The target is Coiled-coil domain-containing protein 94 from Nosema, with the sequence: MQSKGRKKSSYAPHSVRFATPFTIKCTKCGEYIVKNKRHNALKEVAVGEAFHDVQSFRFYIKCVNCKITMSIKTKPEWGEYVTEIGCVRVDKAQSEILESKESARDSLIEYEKELEALKKDVYSIMDSENYL

The starting antibody Fv, its heavy (HC) and light (LC) chains each numbered sequentially, is: VH: EVKLHQSGAELVNPGASVKISCKAPGYSSNRNFFEWVKQRPGHGLEWIGEILTYYGQANYNEKFKDKATFTADTSSNTAYMQLSSLTSDDSAVYYCAKPPFDYWGQGTTVTVSS VL: DIELTQSPSSMYASLGERVTITCKASQDIKQNVNWFQQKPGKSPKTLIYHAEELEDGVPSRFSGSGSGQDYSLIISSLEFEDMGIYYCLQNGVITVTFGGGTKLELK

Predicted structure:
Amino acid sequence: MQSKGRKKSSYAPHSVRFATPFTIKCTKCGEYIVKNKRHNALKEVAVGEAFHDVQSFRFYIKCVNCKITMSIKTKPEWGEYVTEIGCVRVDKAQSEILESKESARDSLIEYEKELEALKKDVYSIMDSENYL
Amino acid sequence: EVKLHQSGAELVNPGASVKISCKAPGYSSNRNFFEWVKQRPGHGLEWIGEILTYYGQANYNEKFKDKATFTADTSSNTAYMQLSSLTSDDSAVYYCAKPPFDYWGQGTTVTVSS
Amino acid sequence: DIELTQSPSSMYASLGERVTITCKASQDIKQNVNWFQQKPGKSPKTLIYHAEELEDGVPSRFSGSGSGQDYSLIISSLEFEDMGIYYCLQNGVITVTFGGGTKLELK
Repeated sequence: MQSKGRKKSSYAPHSVRFATPFTIKCTKCGEYIVKNKRHNALKEVAVGEAFHDVQSFRFYIKCVNCKITMSIKTKPEWGEYVTEIGCVRVDKAQSEILESKESARDSLIEYEKELEALKKDVYSIMDSENYL
Repeated sequence: EVKLHQSGAELVNPGASVKISCKAPGYSSNRNFFEWVKQRPGHGLEWIGEILTYYGQANYNEKFKDKATFTADTSSNTAYMQLSSLTSDDSAVYYCAKPPFDYWGQGTTVTVSS
Repeated sequence: DIELTQSPSSMYASLGERVTITCKASQDIKQNVNWFQQKPGKSPKTLIYHAEELEDGVPSRFSGSGSGQDYSLIISSLEFEDMGIYYCLQNGVITVTFGGGTKLELK
């Protein structure tokens, strides 16, 4: 990041891909969004929250279940992220459990996709032989 | 209209266990989360904890960690709470709810005799 | 644990009165406050979520306000059906806490 004390015109939000820096829980529906999952987000400058000319940035993501807007903000004085609206941070121990279970489910889903693709290939071969 | 249906009233002996069910029929499977709440007359509402059925993870209020055990059957969209080693202090109405406490069950009265 | 201090613990009010119930948290809970109404023999009913958001089907005479540690539930013009016990709840951290409740009775 750069913008050291220079004045600029208004900062418009823009789309980015955002990996959640920690596990969060939606405060409306209770859905969990596990650390490091990527989301489409709107990024903006958190105006008036700079620290010694280092800007604070805000990221808006939508809950995957209930679609409320949640926000996560940078805290430049510590180089950290903090939750703002619509979500709360999950403690590290619980986050690691959820991350492990999410990773295992992702692996199972990929295995099932590979199996279904193999089944499709077999059917495609069988259909070609029948048309002959 | 969301309806959470809880199992019926229980009359149990001290030292016994009871298991309360909570079913959310006709509800989106993407909302895999149940809250459990205790209410005694004159004691208000107490959060017992929650079960995250998607992850198979339970979070307990420390006060209830040795009292309550949460399980779930995702195929039937049903959550369960078992209360163990019952004493008269466990006599209460127990509610299940969906976050952020928008949808509540009708309550299950547990009465510990003597 | 976050403590919620609800005030008053009970009150009497007349039909048509403006009623205010307060909820003070022991730390900043970032508007993660819900308000519930419970009538005798019934399960609680959500009125307000995220401090100020009115739940669907709740009459517009109910409103919520506040930020930081200080939150309020307001009934602009009390109706007979509004009698009961009101609770605040915080879910600004993983461990959920309820306020002690406010019993609202007809004067």

All structures and outcomes described here are computed predictions, and none has been measured.

The first variant, LC Tyr49→Trp/Asn91→His, is predicted to be damaging relative to the starting design. Originally, framework residue LC Tyr49 rests against target Lys28, and LC Asn91 in CDR-L3 hydrogen-bonds to the backbone of target Thr27. With the two larger side chains, the complex can no longer be modelled reliably. Neither substitution can be blamed individually, and both are dropped.

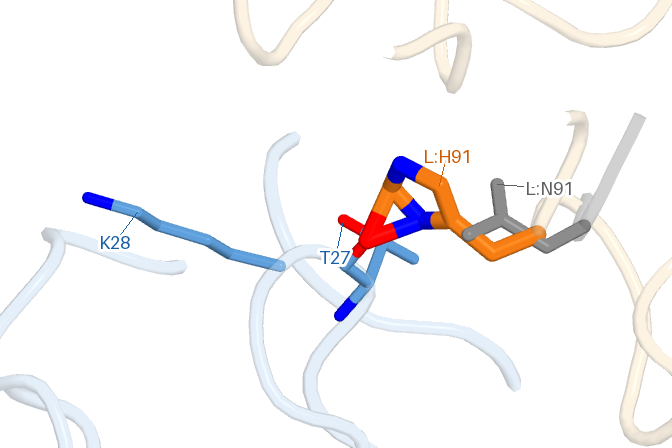
LC Asn91→His beside target Thr27 and Lys28, with the old side chain in gray, the new one in orange and target residues in blue. Only one of the repeated predictions is pictured each time, with dashes for its possible hydrogen bonds; the description keeps to bonds found in a majority of the models.

LC Asn32→Tyr, in CDR-L1, is predicted to be tolerated. The ring still touches target Thr27 and hydrogen-bonds to the target backbone at Glu84 and Gly86, but Thr27 loses its hydrogen bonds from both this position and LC His50. The exchange appears roughly even, and the starting design remains the running best.

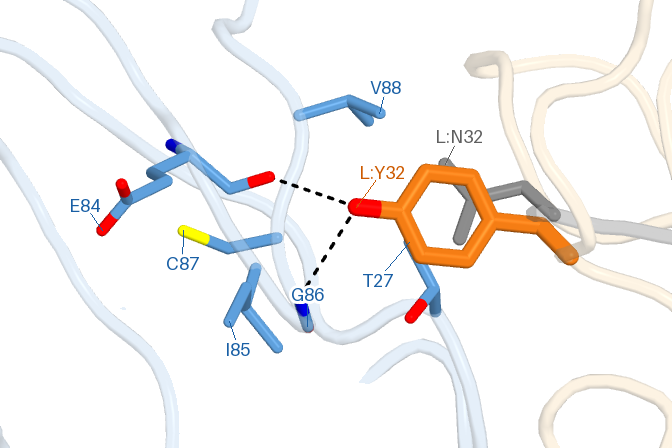
LC Asn32→Tyr with target Thr27 and the stretch from Glu84 to Val88.

For LC Lys30→Tyr, in the same loop, the prediction is advantageous. The lysine only grazes target Thr83 and Glu84, whereas the tyrosine lies against Glu84, suggesting that a broad ring suits this surface better than a flexible charged chain. Nearby, LC Asn32 trades packing against target Thr27 for contact with Ile85 and a hydrogen bond to the Glu84 backbone. The substitution is carried forward.

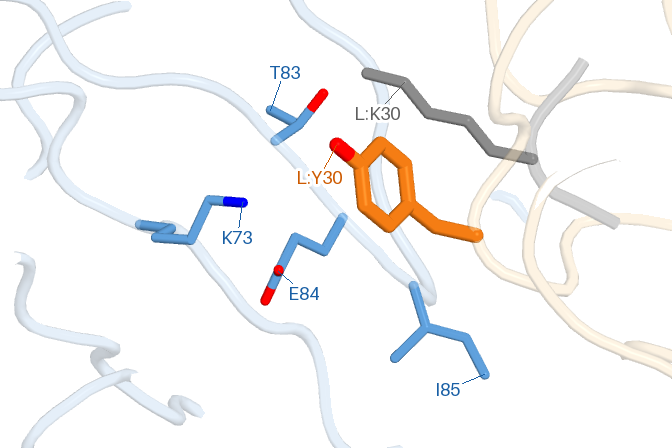
LC Lys30→Tyr among target Lys73, Thr83, Glu84 and Ile85.

LC Asn91→Asp is predicted to be severely damaging. The asparagine sits against target Thr27 and hydrogen-bonds to its backbone, while the aspartate variant yields no dependable bound structure. As the two are nearly the same size, chemistry is the likely cause: aspartate cannot donate a hydrogen bond to a backbone carbonyl, and its charge is costly to bury. The asparagine stays.

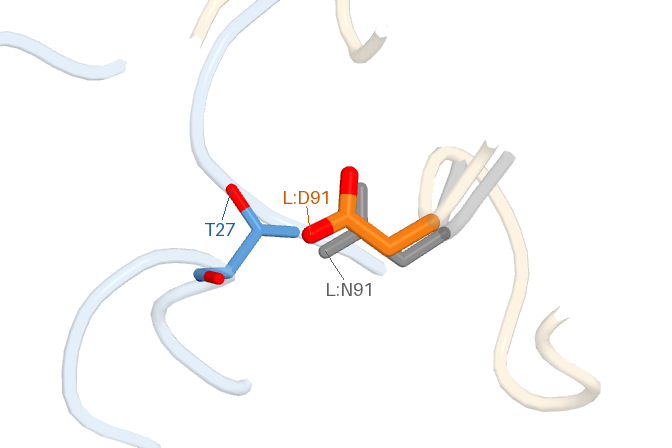
LC Asn91→Asp next to target Thr27.

In CDR-H2, HC Tyr54→Gly is predicted to be tolerated. The tyrosine leans on target Arg105 and hydrogen-bonds to it, and glycine keeps no stable contact. This interaction therefore seems to contribute little, although removing it brings no gain and the running best is unchanged.

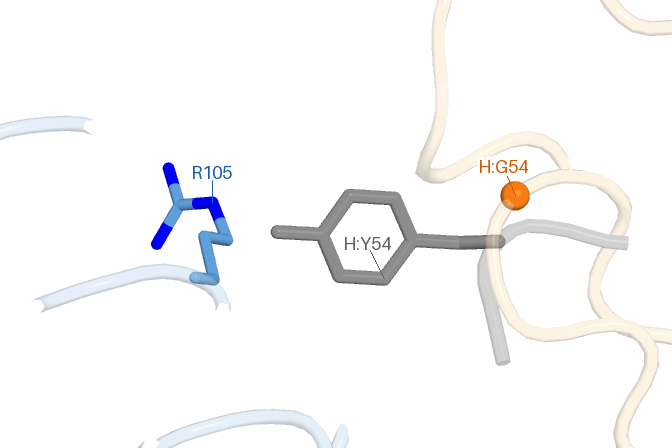
HC Tyr54→Gly with target Arg105.

The predicted effect of HC Asn30→Thr, in CDR-H1, is neutral. Neither side chain engages the target consistently, which probably explains why one small polar residue serves as well as the other. The substitution is not adopted.

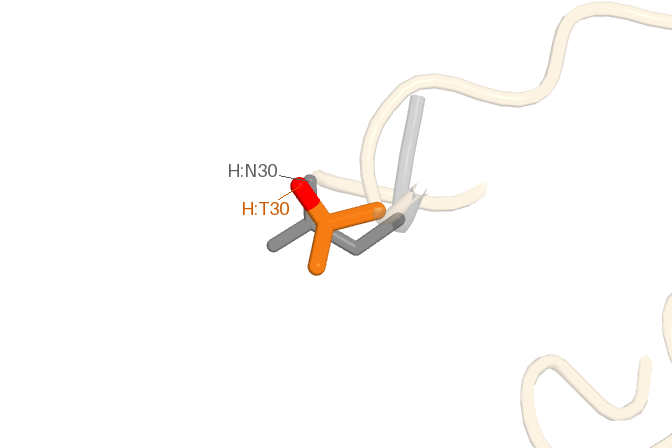
HC Asn30→Thr, with no target residue close enough to be drawn.

LC Val93→Lys, in CDR-L3, is also tolerated in the prediction. Both residues merely brush target Val88, and the new charge finds no partner. Elsewhere, HC Gln57 gains contact with target Leu98 while HC Tyr54 loses its hydrogen bond to target Arg105. The valine is retained.

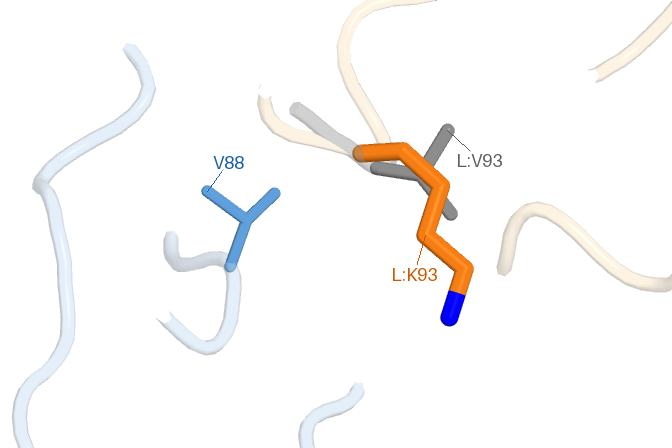
LC Val93→Lys near target Val88.

HC Pro100→Met, in CDR-H3, is predicted to be advantageous. Proline contacts only target Lys28, but the longer, flexible methionine extends across Lys25 and the target loop from Thr27 to Gly30. HC Asp102 and LC Glu55 also form salt bridges with target Lys28, while CDR-H2 gives up some contacts with the target helix. Fuller coverage of the loop plausibly outweighs that loss, and this variant becomes the running best.

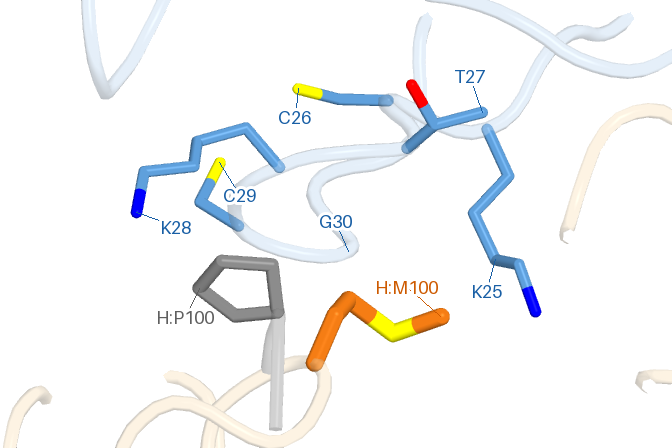
HC Pro100→Met with the target segment from Lys25 to Gly30.

At the adjacent position, HC Pro99→Gly is predicted to be neutral. Proline sits against target Cys29, whereas glycine only skims Lys28 and Cys29. HC Met100 loses contact with target Thr27, but HC Glu50 regains a hydrogen bond to target Tyr32 and HC Leu52 meets target Leu98. These shifts may cancel, and the running best stands.

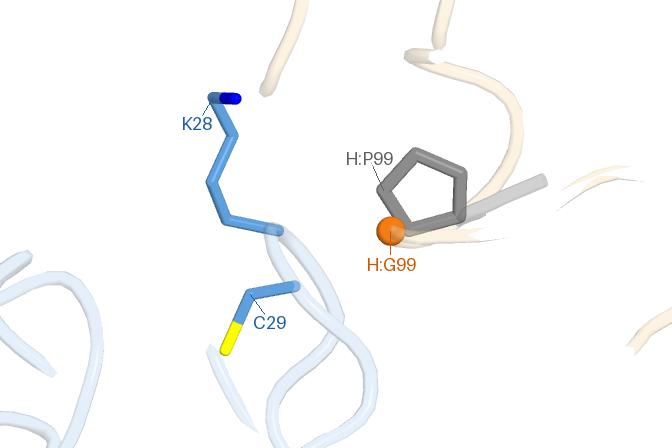
HC Pro99→Gly beside target Lys28 and Cys29.

HC Arg31→Lys, in CDR-H1, is predicted to be tolerated. Lysine preserves the packing against target Glu31 but not the salt bridge to it, and it still places a positive charge near target Arg105. Contacts recovered by HC Tyr54 and Tyr55 on the target helix may compensate. The arginine is kept.

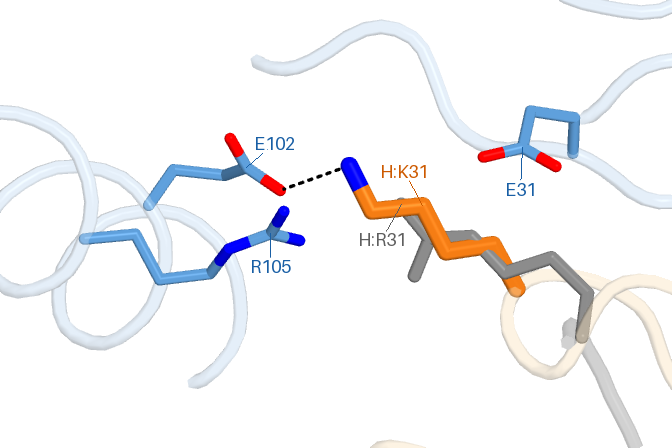
HC Arg31→Lys with target Glu31, Glu102 and Arg105.

With HC Asp102→Ser, in CDR-H3, the prediction is again neutral. Serine gives up the salt bridge to target Lys28 and makes no lasting contact of its own. The bridge may be dispensable because LC Glu55 also pairs with that lysine. The variant is set aside.

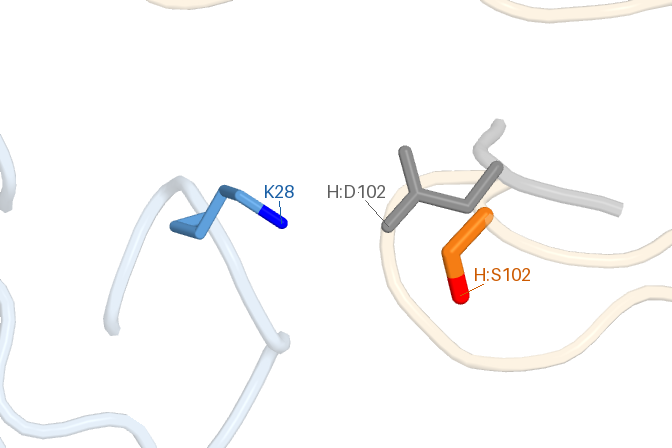
HC Asp102→Ser near target Lys28.

LC Val96→Tyr, in CDR-L3, is predicted to be advantageous. Valine has no consistent contact with the target, while tyrosine reaches far enough to hydrogen-bond to target Lys25 and rest against Val88. CDR-H1 adjusts too, with new hydrogen bonds from HC Arg31 to target Tyr32 and from HC Asn32 to the backbone of target Cys29, although some HC packing is lost. Bringing an idle position into the interface probably accounts for the gain, and the tyrosine joins the running best.

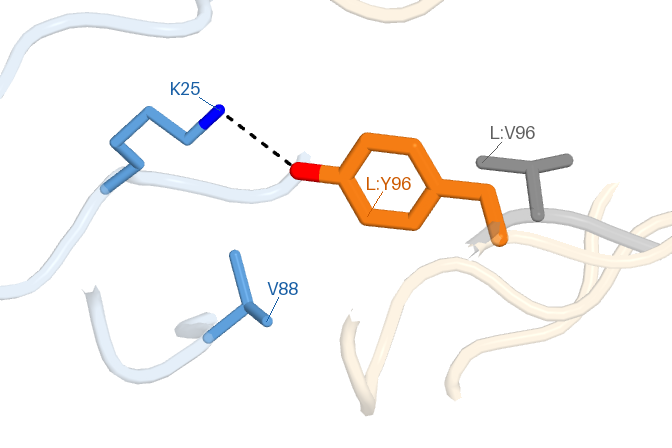
LC Val96→Tyr with target Lys25 and Val88.

Combined on this background, HC Arg31→Lys/Pro99→Gly is predicted to be tolerated. The lysine forfeits the arginine's salt bridges to target Glu31 and Glu102, but forms a hydrogen bond between its own backbone and that of target Tyr32. Glycine replaces the proline's packing against target Cys29 with glancing contacts along the loop. As when tried separately, the substitutions offer no net benefit, and the pair is not adopted.

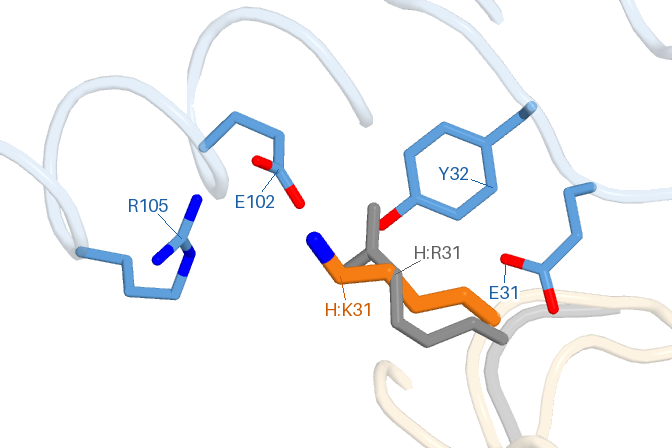
HC Arg31→Lys among target Glu31, Tyr32, Glu102 and Arg105.

HC Phe33→Ser/Pro99→Gly, spanning CDR-H1 and CDR-H3, is advantageous in the prediction. Direct contacts do not explain this, since the phenylalanine's packing against target Lys25 and the proline's against target Cys29 both give way to marginal contact. Around them, however, HC Glu35 gains a salt bridge with target Lys25, and HC Ser29 a hydrogen bond to target Glu31. HC Arg31 pairs backbone to backbone with target Tyr32, while losing its bridge to Glu31.

Removing bulk may let these neighbours approach the target. The glycine brought no gain in earlier variants, which points to the serine or to the combination, but the serine is never tested alone. Both substitutions are carried forward.

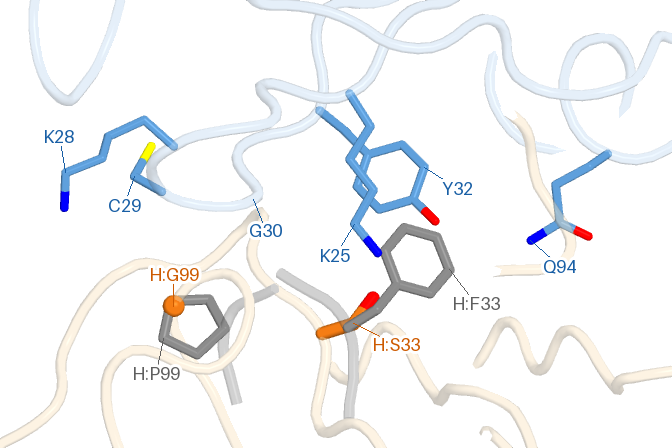
HC Phe33→Ser/Pro99→Gly with target Lys25, Lys28, Cys29, Gly30, Tyr32 and Gln94.

HC Gln57→Val, in CDR-H2, is predicted to be tolerated. Glutamine lies along the target helix at Gln94, Ile97 and Leu98 and hydrogen-bonds to Gln94. Valine loses that bond but keeps the packing and extends it to target Lys101, so this partly nonpolar face seems to accept either residue. The running best keeps its glutamine.

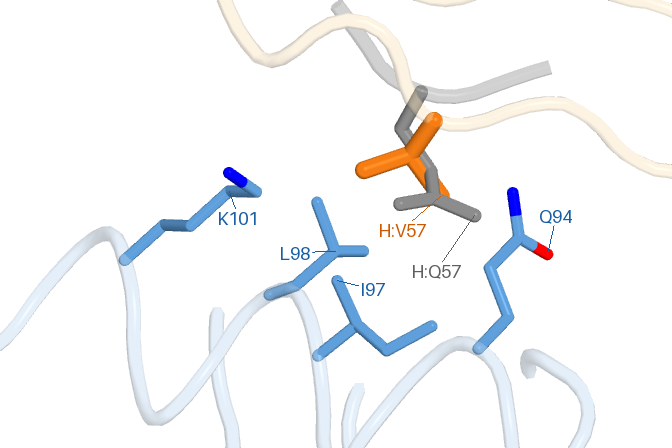
HC Gln57→Val beside target Gln94, Ile97, Leu98 and Lys101.

In CDR-H1, HC Asn32→Tyr is predicted to be damaging. Asparagine hydrogen-bonds to the backbone of target Cys29 and fits against Gly30. Tyrosine instead touches target Cys29, Glu31 and Asn65, hydrogen-bonding to the last. The bond from HC Ser29 to target Glu31 disappears, as does the backbone pairing of HC Arg31 with target Tyr32. The ring probably disturbs a close fit that the new contacts cannot replace, and it is rejected.

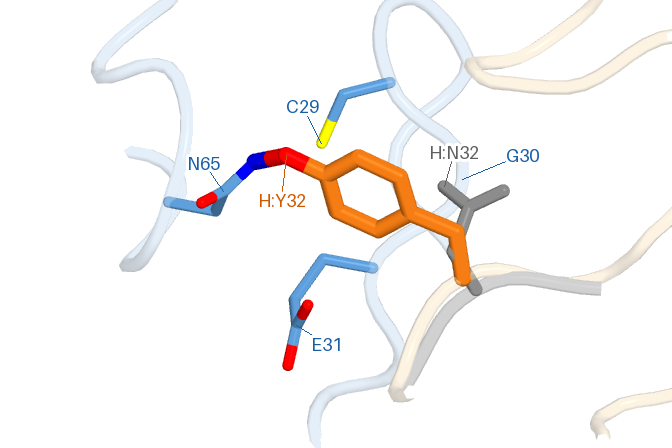
HC Asn32→Tyr with target Cys29, Gly30, Glu31 and Asn65.

The best design overall carries HC Phe33→Ser/Pro99→Gly/Pro100→Met and LC Lys30→Tyr/Val96→Tyr. It is predicted to be far better than the starting design, with a confidently modelled interface, and its sequence is: VH: EVKLHQSGAELVNPGASVKISCKAPGYSSNRNSFEWVKQRPGHGLEWIGEILTYYGQANYNEKFKDKATFTADTSSNTAYMQLSSLTSDDSAVYYCAKGMFDYWGQGTTVTVSS VL: DIELTQSPSSMYASLGERVTITCKASQDIYQNVNWFQQKPGKSPKTLIYHAEELEDGVPSRFSGSGSGQDYSLIISSLEFEDMGIYYCLQNGVITYTFGGGTKLELK

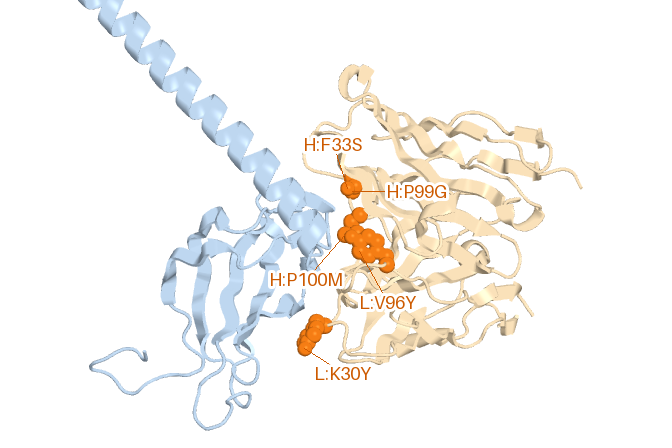
The whole final complex, with the target in pale blue, the binder in pale orange and side chains that differ from the start as orange spheres.

The predictions favor a binder that closely surrounds the target segment from Lys25 to Tyr32. A long, flexible nonpolar side chain, HC Met100, covers the loop, while acidic residues meet its flanking and central lysines: HC Glu35 and Glu50 at target Lys25, and LC Glu55 and the replaceable HC Asp102 at target Lys28. Compact neutral amides, LC Asn91 and HC Asn32, bond to the target backbone. Aromatic rings are favored where they supply missing contact, as LC Tyr30 does at target Glu84 and LC Tyr96 at target Lys25 and Val88. Small residues at HC 33 and 99 are favored as a pair.

CDR-H2 covers the target helix from Gln94 to Arg105 with more latitude, accepting smaller side chains at HC 54 or 57. What the predictions disfavor is disturbing the backbone hydrogen bonds to the target loop, above all with a negative charge at LC 91, and also with a bulky ring at HC 32. Enlarging LC 49 and 91 together is likewise best avoided.